Editing an antibody Fv against a fission yeast PWI domain

A phenylalanine on a helix stood out in the site examined here, a stretch of mixed greasy, polar and charged surface on the PWI domain of the Schizosaccharomyces pombe protein C825.05c. The binder was an antibody Fv. All structures and binding outcomes were computational estimates, and none was measured.

Target sequence: STKFPASYDTKVDMKKVNIEVLKPWIATRLNELIGFEDEVVINFVYGMLEEAVEASKTSDSQNESTLDPRKVQLNLTGFLESNATAFTEELWSLIISASQNQYGIPEKFILE

Starting binder: VH: QITLKESGPTLVKPTQTLTLTCTVSGFSLSRYFMHWIRQPPGKALEWLGVIFRNGGTYYNAAFMSRLTITKDNSKNQVVLTMNNMDPVDTATYYCARGLGWLFSLDYWGQGTLVTVSS VL: DIQMTQSPSSLSASVGDRVTITCKASQDILDVVAWYQQKPGKAPKLLIYDANKLATGVPDRFSGSGYGTDFTFTISSLQPEDIATYFCQQYTIDGITFGQGTKLEIK

This is the structural model for those sequences.
Amino acid sequence: STKFPASYDTKVDMKKVNIEVLKPWIATRLNELIGFEDEVVINFVYGMLEEAVEASKTSDSQNESTLDPRKVQLNLTGFLESNATAFTEELWSLIISASQNQYGIPEKFILE
Amino acid sequence: QITLKESGPTLVKPTQTLTLTCTVSGFSLSRYFMHWIRQPPGKALEWLGVIFRNGGTYYNAAFMSRLTITKDNSKNQVVLTMNNMDPVDTATYYCARGLGWLFSLDYWGQGTLVTVSS
Amino acid sequence: DIQMTQSPSSLSASVGDRVTITCKASQDILDVVAWYQQKPGKAPKLLIYDANKLATGVPDRFSGSGYGTDFTFTISSLQPEDIATYFCQQYTIDGITFGQGTKLEIK
């Protein structure tokens, strides 16, 4: 069975996350890990984020997460193999950080 | 009311190209993934492929060499094109929608039976 | 490709019986499983998604459970209108694969 990072237990209100600022990082990071630009994988990740944000806007429960990093990692394993964990953990860390400030931007991106 | 309807020829000769159109209403193709699935008589469902909200596609590897899915959001149409048809391709062909990856197929068309025979 | 192995292939039961159908995935897919009902000549109808969540308008005699590789679909009290073939489905990015189906008949 797959062991998941402890950070995956953190619940995130995806309405608080500005996913548009994540997209360039996602594309660059996936290209680095795969070795070329794979539009299918990139669109998959963008789509999951867009869907999670949209679902959080229609939910009466403001405290429930609409994105499950375990599912993200599982689905990326076929494309990234062992790199799926590193990518997903990095992405989730950025999402958590973004959700914790008024700008919806990961703190790392603000400092840069 | 959400509806999906497959249309196109019901009889195709071997080696010919199949073109099926899925016409939808009650939702926007710009907001959903659209899938094609087929079911040979008496057999399991086989997923053929998907077209994303943005027009990108992803196909089942077994069919990707002869399969094309396109769409026209303004006409509410999704089109399946499958080259070099063979009698083993005889099946009921369905279109279905999903919100995206990791989502089930919540609405299906009634399907159209395509027979491939001389 | 993720294989979904469904059992049994056919099943006969009486009205009121508890019916159980299982699917086994060839690899860990968490809860990314749906169950469909397909009556003769009709398109599949979604009953259960994410392994255990009931689709809108579906009677609560239908339920699902499981996580990882082993999944169960249950009809708690079989009704005459439940005559159908039932399919499991995984919907991960590796594509979509379906179980071969379980044909359910009333004795």

HC and LC mark the binder's heavy and light chains, and numbering runs sequentially along each chain, following no antibody scheme. Each step edited the best design so far, called the parent, and was compared with it.

Step 1 paired HC Y58H in CDR-H2 with LC V32E in CDR-L1. The starting binder could not be placed reliably on the target, so neither old residue had assignable contacts. The pair was predicted to disfavor complex formation and was dropped. The variant's placement was also uncertain, leaving no structural explanation.

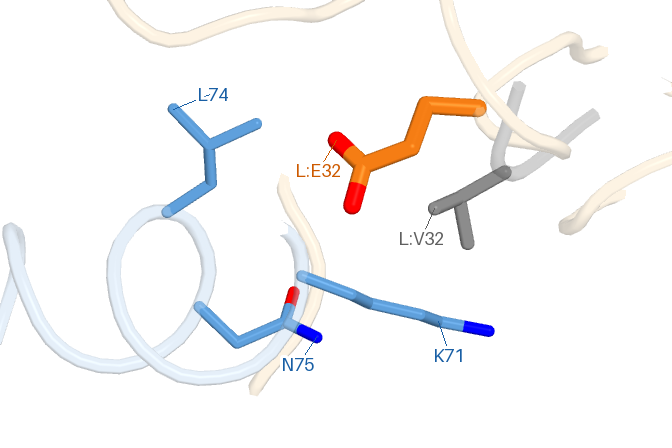
LC V32E near target K71, L74 and N75, with the old side chain gray, the new one orange and target residues blue. In every panel, a dashed line is a polar contact in that particular model; only those that persist from model to model count as bonds in the text.

Step 2 made HC W101Y in CDR-H3 and LC V32I, again with the old contacts unknown. In the model, this variant engaged the target more strongly and became the parent. HC Y101 lay against target M48, E51 and L67 and hydrogen-bonded to the backbone of target D68, while LC I32 met target K71. Tyrosine's ring and hydroxyl may have suited this partly polar patch, but neither edit was isolated.

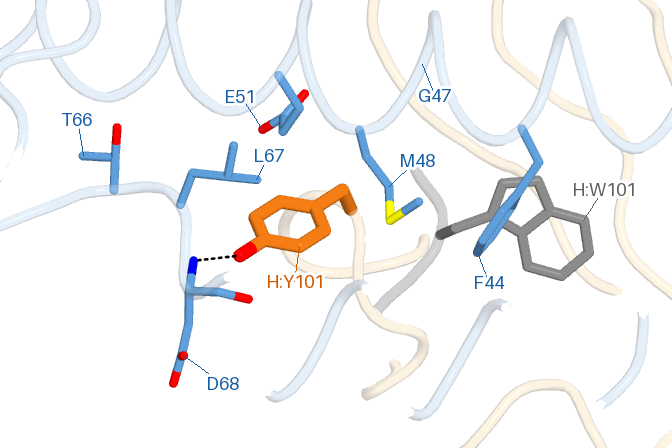
HC W101Y beside target F44, G47, M48, E51, L67 and D68.

Step 3 combined HC G56V with LC I32E. The glycine had only grazed target N43, and the isoleucine had rested on target K71. Following these edits, the binder was expected to bind more tightly, and both were kept. HC V56 reached target E39 and V40, while LC E32 stayed on target K71 and added a hydrogen bond to N75. Either the added nonpolar surface or the new bond could have helped.

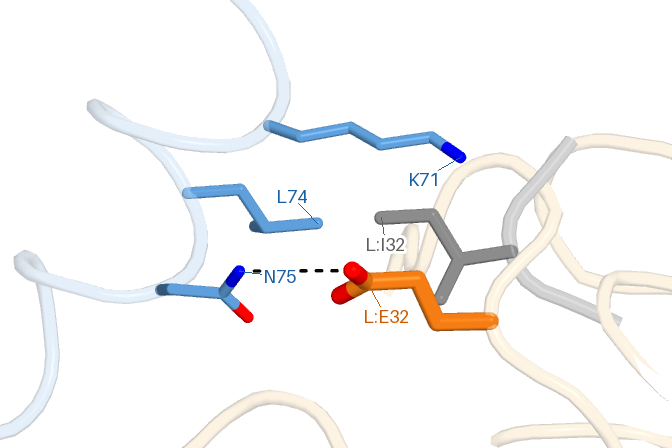
LC I32E beside target K71, L74 and N75.

Step 4 tried HC Y58H with HC L102V. The tyrosine had leaned on target V40 and F79, and the leucine on target F44. Carrying both edits, the binder roughly matched the parent in predicted binding, so the parent stayed. Histidine kept both of the tyrosine's partners, suggesting that a smaller ring could cover that patch, while valine only brushed target E51.

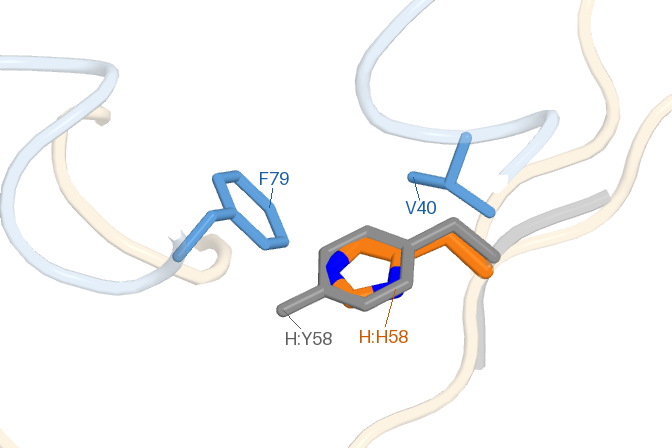
HC Y58H beside target V40 and F79.

Step 5 made HC L105F and, in CDR-L3, LC D94S. The leucine had no stable contact with the target, and the aspartate just reached target G78. The prediction for this variant was better binding, and it became the parent. LC S94 settled against target G78, while HC F105 stayed off the target. A small, neutral residue may have fitted better over glycine, or the phenylalanine may have steadied CDR-H3.

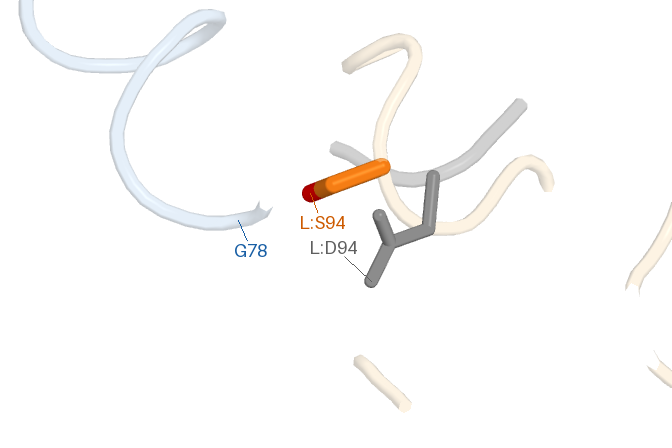
LC D94S beside target G78.

Step 6 joined HC Y101I to HC L102V. The tyrosine had covered target F44, M48 and E51, while the leucine by now lacked a regular partner. The pair likely left modelled complex formation about unchanged and was not kept. HC I101 contacted target F44, G47 and E51, and its backbone hydrogen-bonded to E51. Losses may have offset this, as HC F52 and F103 left target F44 and HC R53 lost its salt bridge to target E51.

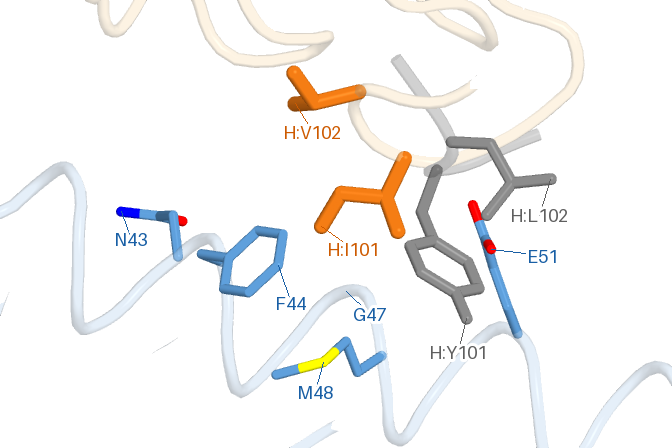
HC Y101I and L102V beside target N43, F44, G47, M48 and E51.

Step 7 tested HC L102V alone, replacing that same unengaged leucine. The variant was computed to engage the target less strongly than the parent and was discarded. Valine found no partner either, but HC F52 and Y101 lost target F44, and LC D50 lost its salt bridge to target K71. Branching close to the backbone may have shifted the loop, a reminder that residues without contacts can still matter.

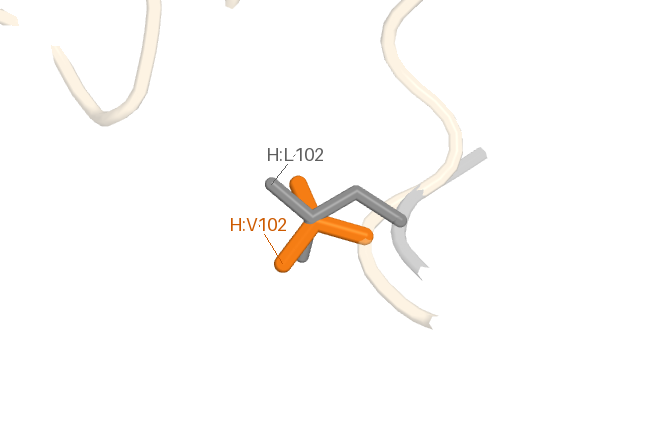
HC L102V, with no target residue near enough to draw.

Step 8 made HC F103S, replacing a ring that had rested on target F44. After this edit, the binder was predicted to bind far less tightly, and the parent stayed. Serine made no lasting contact, and CDR-H2 rearranged, with HC F52 and N54 losing their holds on target N43. The ring probably both covered target F44 and helped seat the neighboring loop.

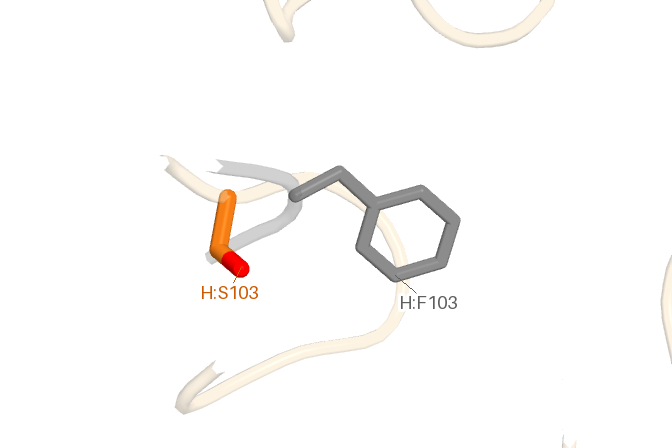
HC F103S, with the old binder laid onto the new pose and no target residue near enough to draw.

Step 9 made LC T92V, where threonine had touched target L74. With this edit, the binder outperformed the parent in predicted binding and replaced it. Valine touched the same leucine, so the contacts alone did not explain the gain. Swapping a hydroxyl for a methyl preserves shape and plausibly suited the nonpolar neighbor.

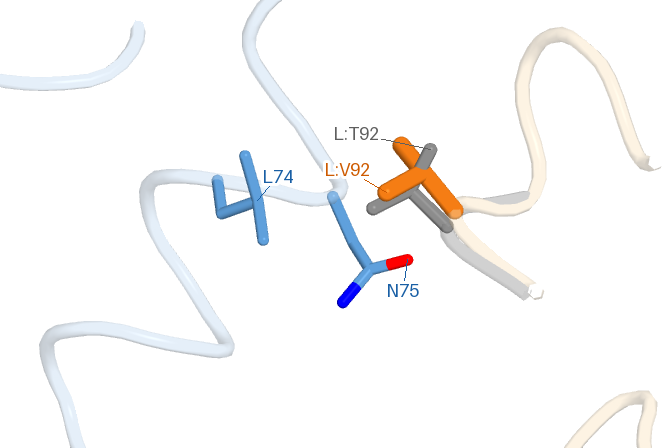
LC T92V beside target L74 and N75.

Step 10 made LC I93V. The isoleucine had lain against target F44 and F79, with a backbone hydrogen bond to target N75. Here the prediction was worse binding, and the edit was dropped. Valine kept those contacts, but HC F103 lost target F44 and LC E32 lost target L74. The shorter side chain may have filled the space beside the two rings less well, unsettling nearby packing.

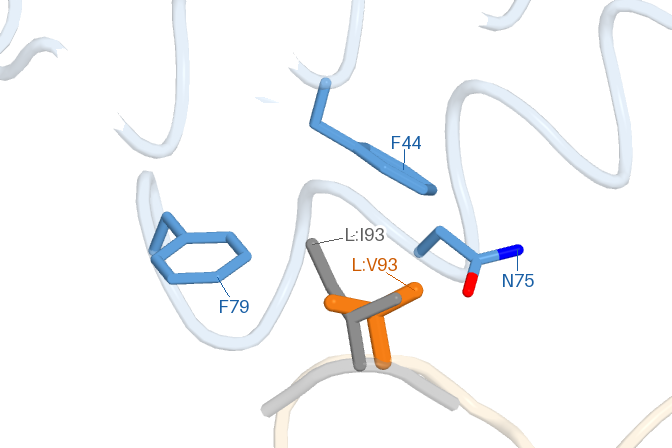
LC I93V beside target F44, N75 and F79.

Step 11 made LC L30Y, where leucine had nestled among target F4, R70, K71 and L74. In the model this likely disfavored complex formation, so leucine stayed. Tyrosine gained a hydrogen bond to target D68 but gave up L74, and LC D31 came close to the like-charged target D68. Lost nonpolar packing and repulsion may have outweighed both that bond and a new salt bridge from LC E32 to target K71.

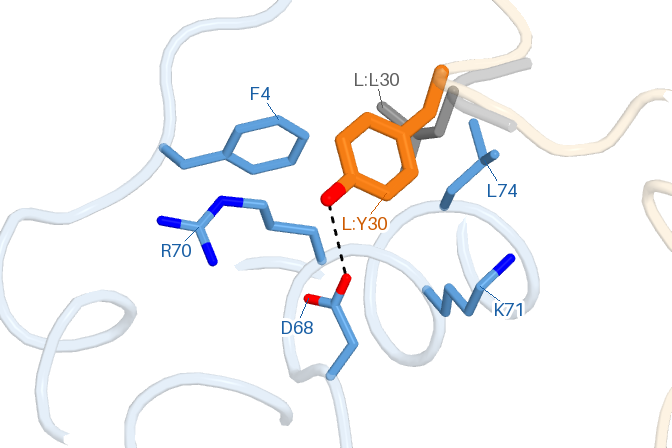
LC L30Y among target F4, D68, R70, K71 and L74.

Step 12 paired HC Y58H with LC E32I. The tyrosine had contacted target V40, while the glutamate had touched target L74 and hydrogen-bonded to N75. As modelled, the variant engaged the target less strongly and was set aside. Histidine met target V40 and F79, and isoleucine met K71 without the N75 bond. HC F52 and F103 left target F44, and HC R53 lost target E50. These wider losses may have mattered, though neither edit could be singled out.

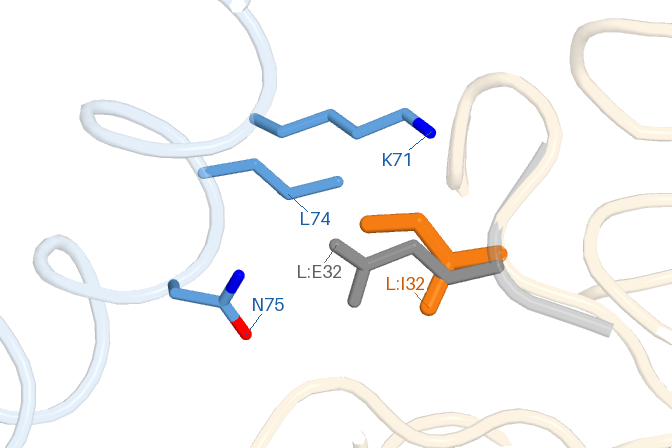
LC E32I beside target K71, L74 and N75.

Step 13 combined HC F103A with LC I93D. Both old residues had pressed on target F44, and the isoleucine had also reached target F79 and N75. With these edits, the binder was expected to bind far less tightly, and neither was kept. Alanine had no stable contact, and aspartate only skimmed target G78. Removing two large nonpolar side chains while bringing a charge toward an aromatic patch probably accounted for the drop.

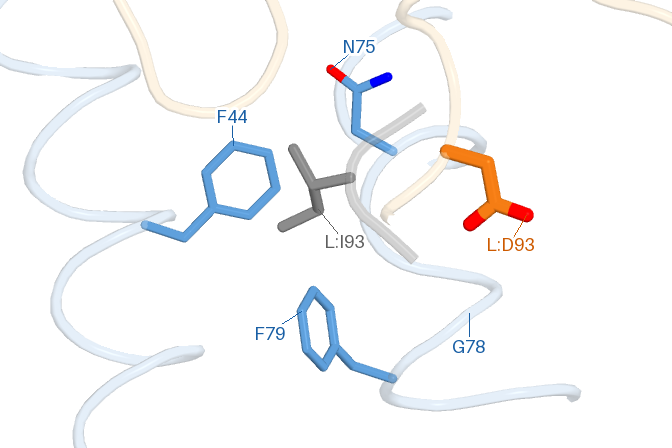
LC I93D near target F44, N75, G78 and F79.

Step 14 made HC N54L and HC V56N. The asparagine had hydrogen-bonded to target N43, and the valine had covered target E39 and V40. Carrying this pair, the binder fell far short of the parent in predicted binding and was discarded. HC L54 hardly reached target N43. HC N56 took over the bond and kept target V40, but HC F52, Y58 and Y101 each lost packing. The polar and nonpolar roles apparently could not trade places.

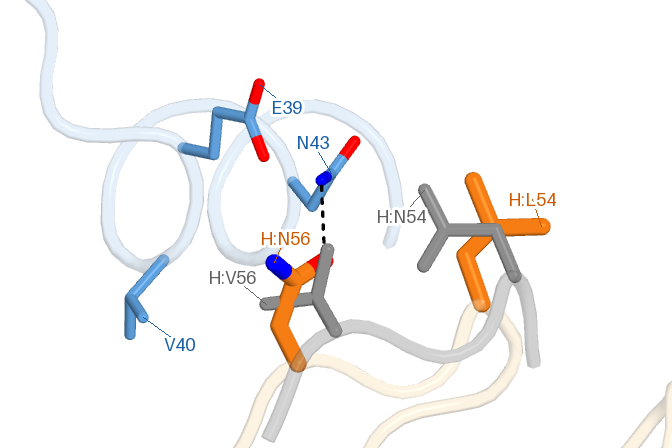
HC V56N and N54L beside target E39, V40 and N43.

Step 15 tested HC Y101I alone, where tyrosine had spanned target F44, G47, M48 and E51. This variant came out slightly better in predicted binding and became the parent. Isoleucine kept all those partners and added a hydrogen bond from its backbone to target E51, a plausible source of the small gain. The losses of step 6, which included HC L102V, did not recur.

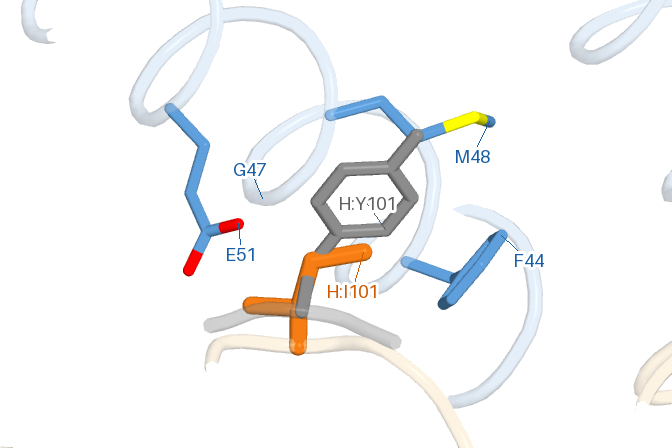
HC Y101I beside target F44, G47, M48 and E51.

Step 16 made LC E32V and LC V92T. Both old residues had touched target L74, with the glutamate also bonded to target N75. The pair was predicted to leave complex formation largely unaffected, and the parent stayed. LC V32 contacted target K71 and L74, and LC T92 kept target L74. Given step 9, valine's packing may have made up for the threonine and the lost bond.

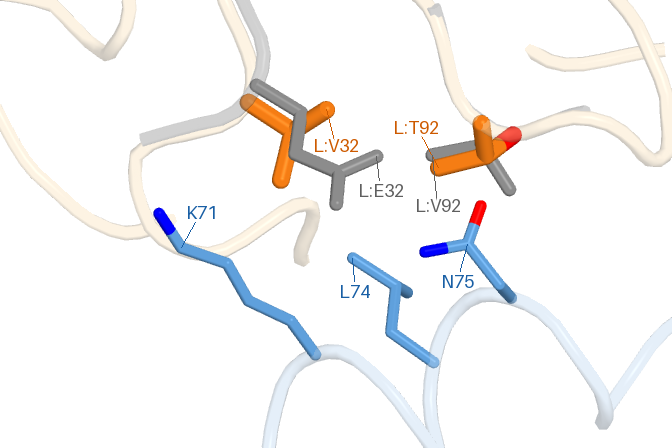
LC E32V and V92T beside target K71, L74 and N75.

Step 17 paired HC R53S with HC I101Y. The arginine had formed salt bridges with target E50 and E51, and the isoleucine had covered target F44, G47, M48 and E51. The variant was computed to engage the target far less strongly and was dropped. Serine held no partner, while tyrosine lost target F44 and the backbone bond. Since tyrosine and isoleucine differed only slightly in step 15, the missing salt bridges were probably the larger cost, although HC R53S was never tested alone.

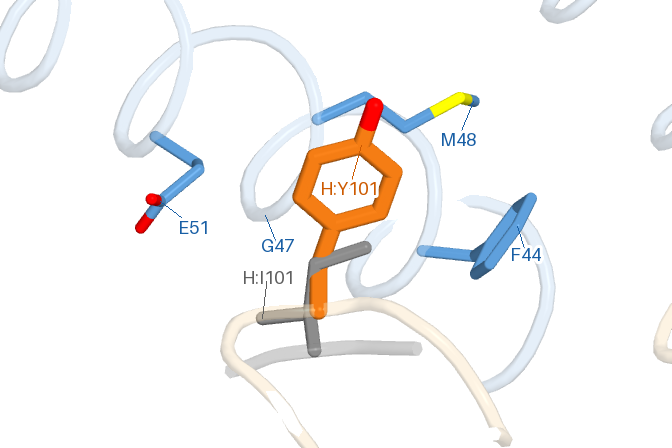
HC I101Y beside target F44, G47, M48 and E51.

Step 18 made LC E32I and LC V92T, again replacing two neighbors of target L74, the first also bonded to target N75. Following these edits, the binder was expected to bind about as tightly as the parent, which stayed. LC I32 met target K71, and LC T92 kept target L74. The glutamate's hydrogen bond again seemed replaceable.

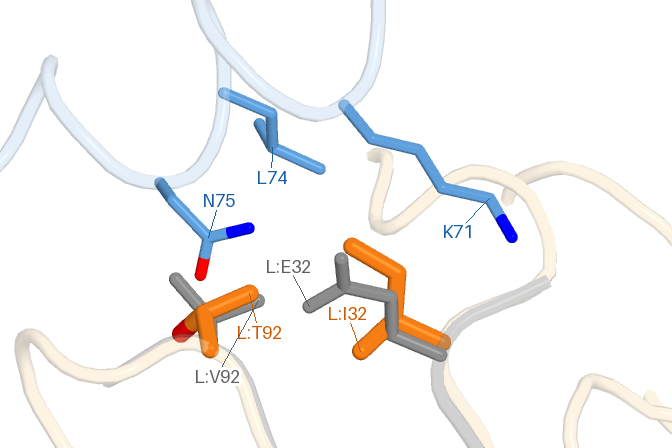
LC E32I and V92T beside target K71, L74 and N75.

The best design came from step 15 and carried HC G56V, W101I and L105F with LC V32E, T92V and D94S. Its predicted binding was far better than that of the starting binder, and its interface was modelled with confidence.

Final binder: VH: QITLKESGPTLVKPTQTLTLTCTVSGFSLSRYFMHWIRQPPGKALEWLGVIFRNGVTYYNAAFMSRLTITKDNSKNQVVLTMNNMDPVDTATYYCARGLGILFSFDYWGQGTLVTVSS VL: DIQMTQSPSSLSASVGDRVTITCKASQDILDEVAWYQQKPGKAPKLLIYDANKLATGVPDRFSGSGYGTDFTFTISSLQPEDIATYFCQQYVISGITFGQGTKLEIK

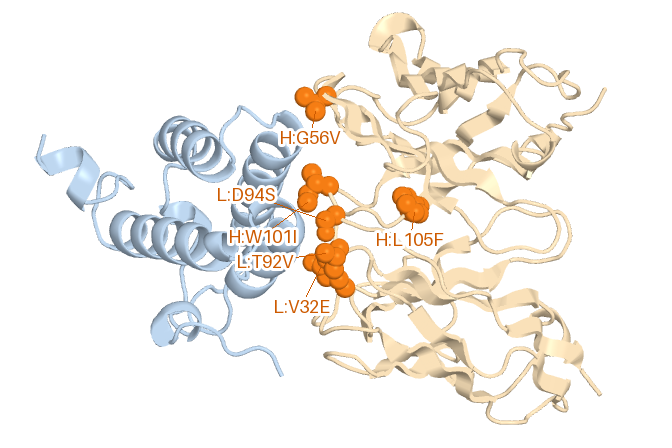
The whole final complex, with the target pale blue, the binder pale orange and side chains that differ from the start as orange spheres.

The predictions favored large nonpolar side chains around target F44 and F79, supplied by HC F103, HC I101 and LC I93, with HC F52 and Y58 alongside. They also favored aliphatic LC L30 and V92 at target L74. Around this core, the preferred design set opposite charges together, with HC R53 facing target E50 and E51, and LC D31 and D50 facing target K71. It also placed polar HC N54 at target N43, nonpolar HC V56 at target V40 and small LC S94 at target G78. LC position 32 accepted glutamate or aliphatic residues, depending on the accompanying edits. The predictions argued against shrinking HC F103 or LC I93, putting tyrosine at LC position 30, or making HC L102V alone. On the less direct evidence of paired edits, they also disfavored adding charge at the aromatic patch, removing HC R53, and exchanging the polar and nonpolar roles of HC positions 54 and 56.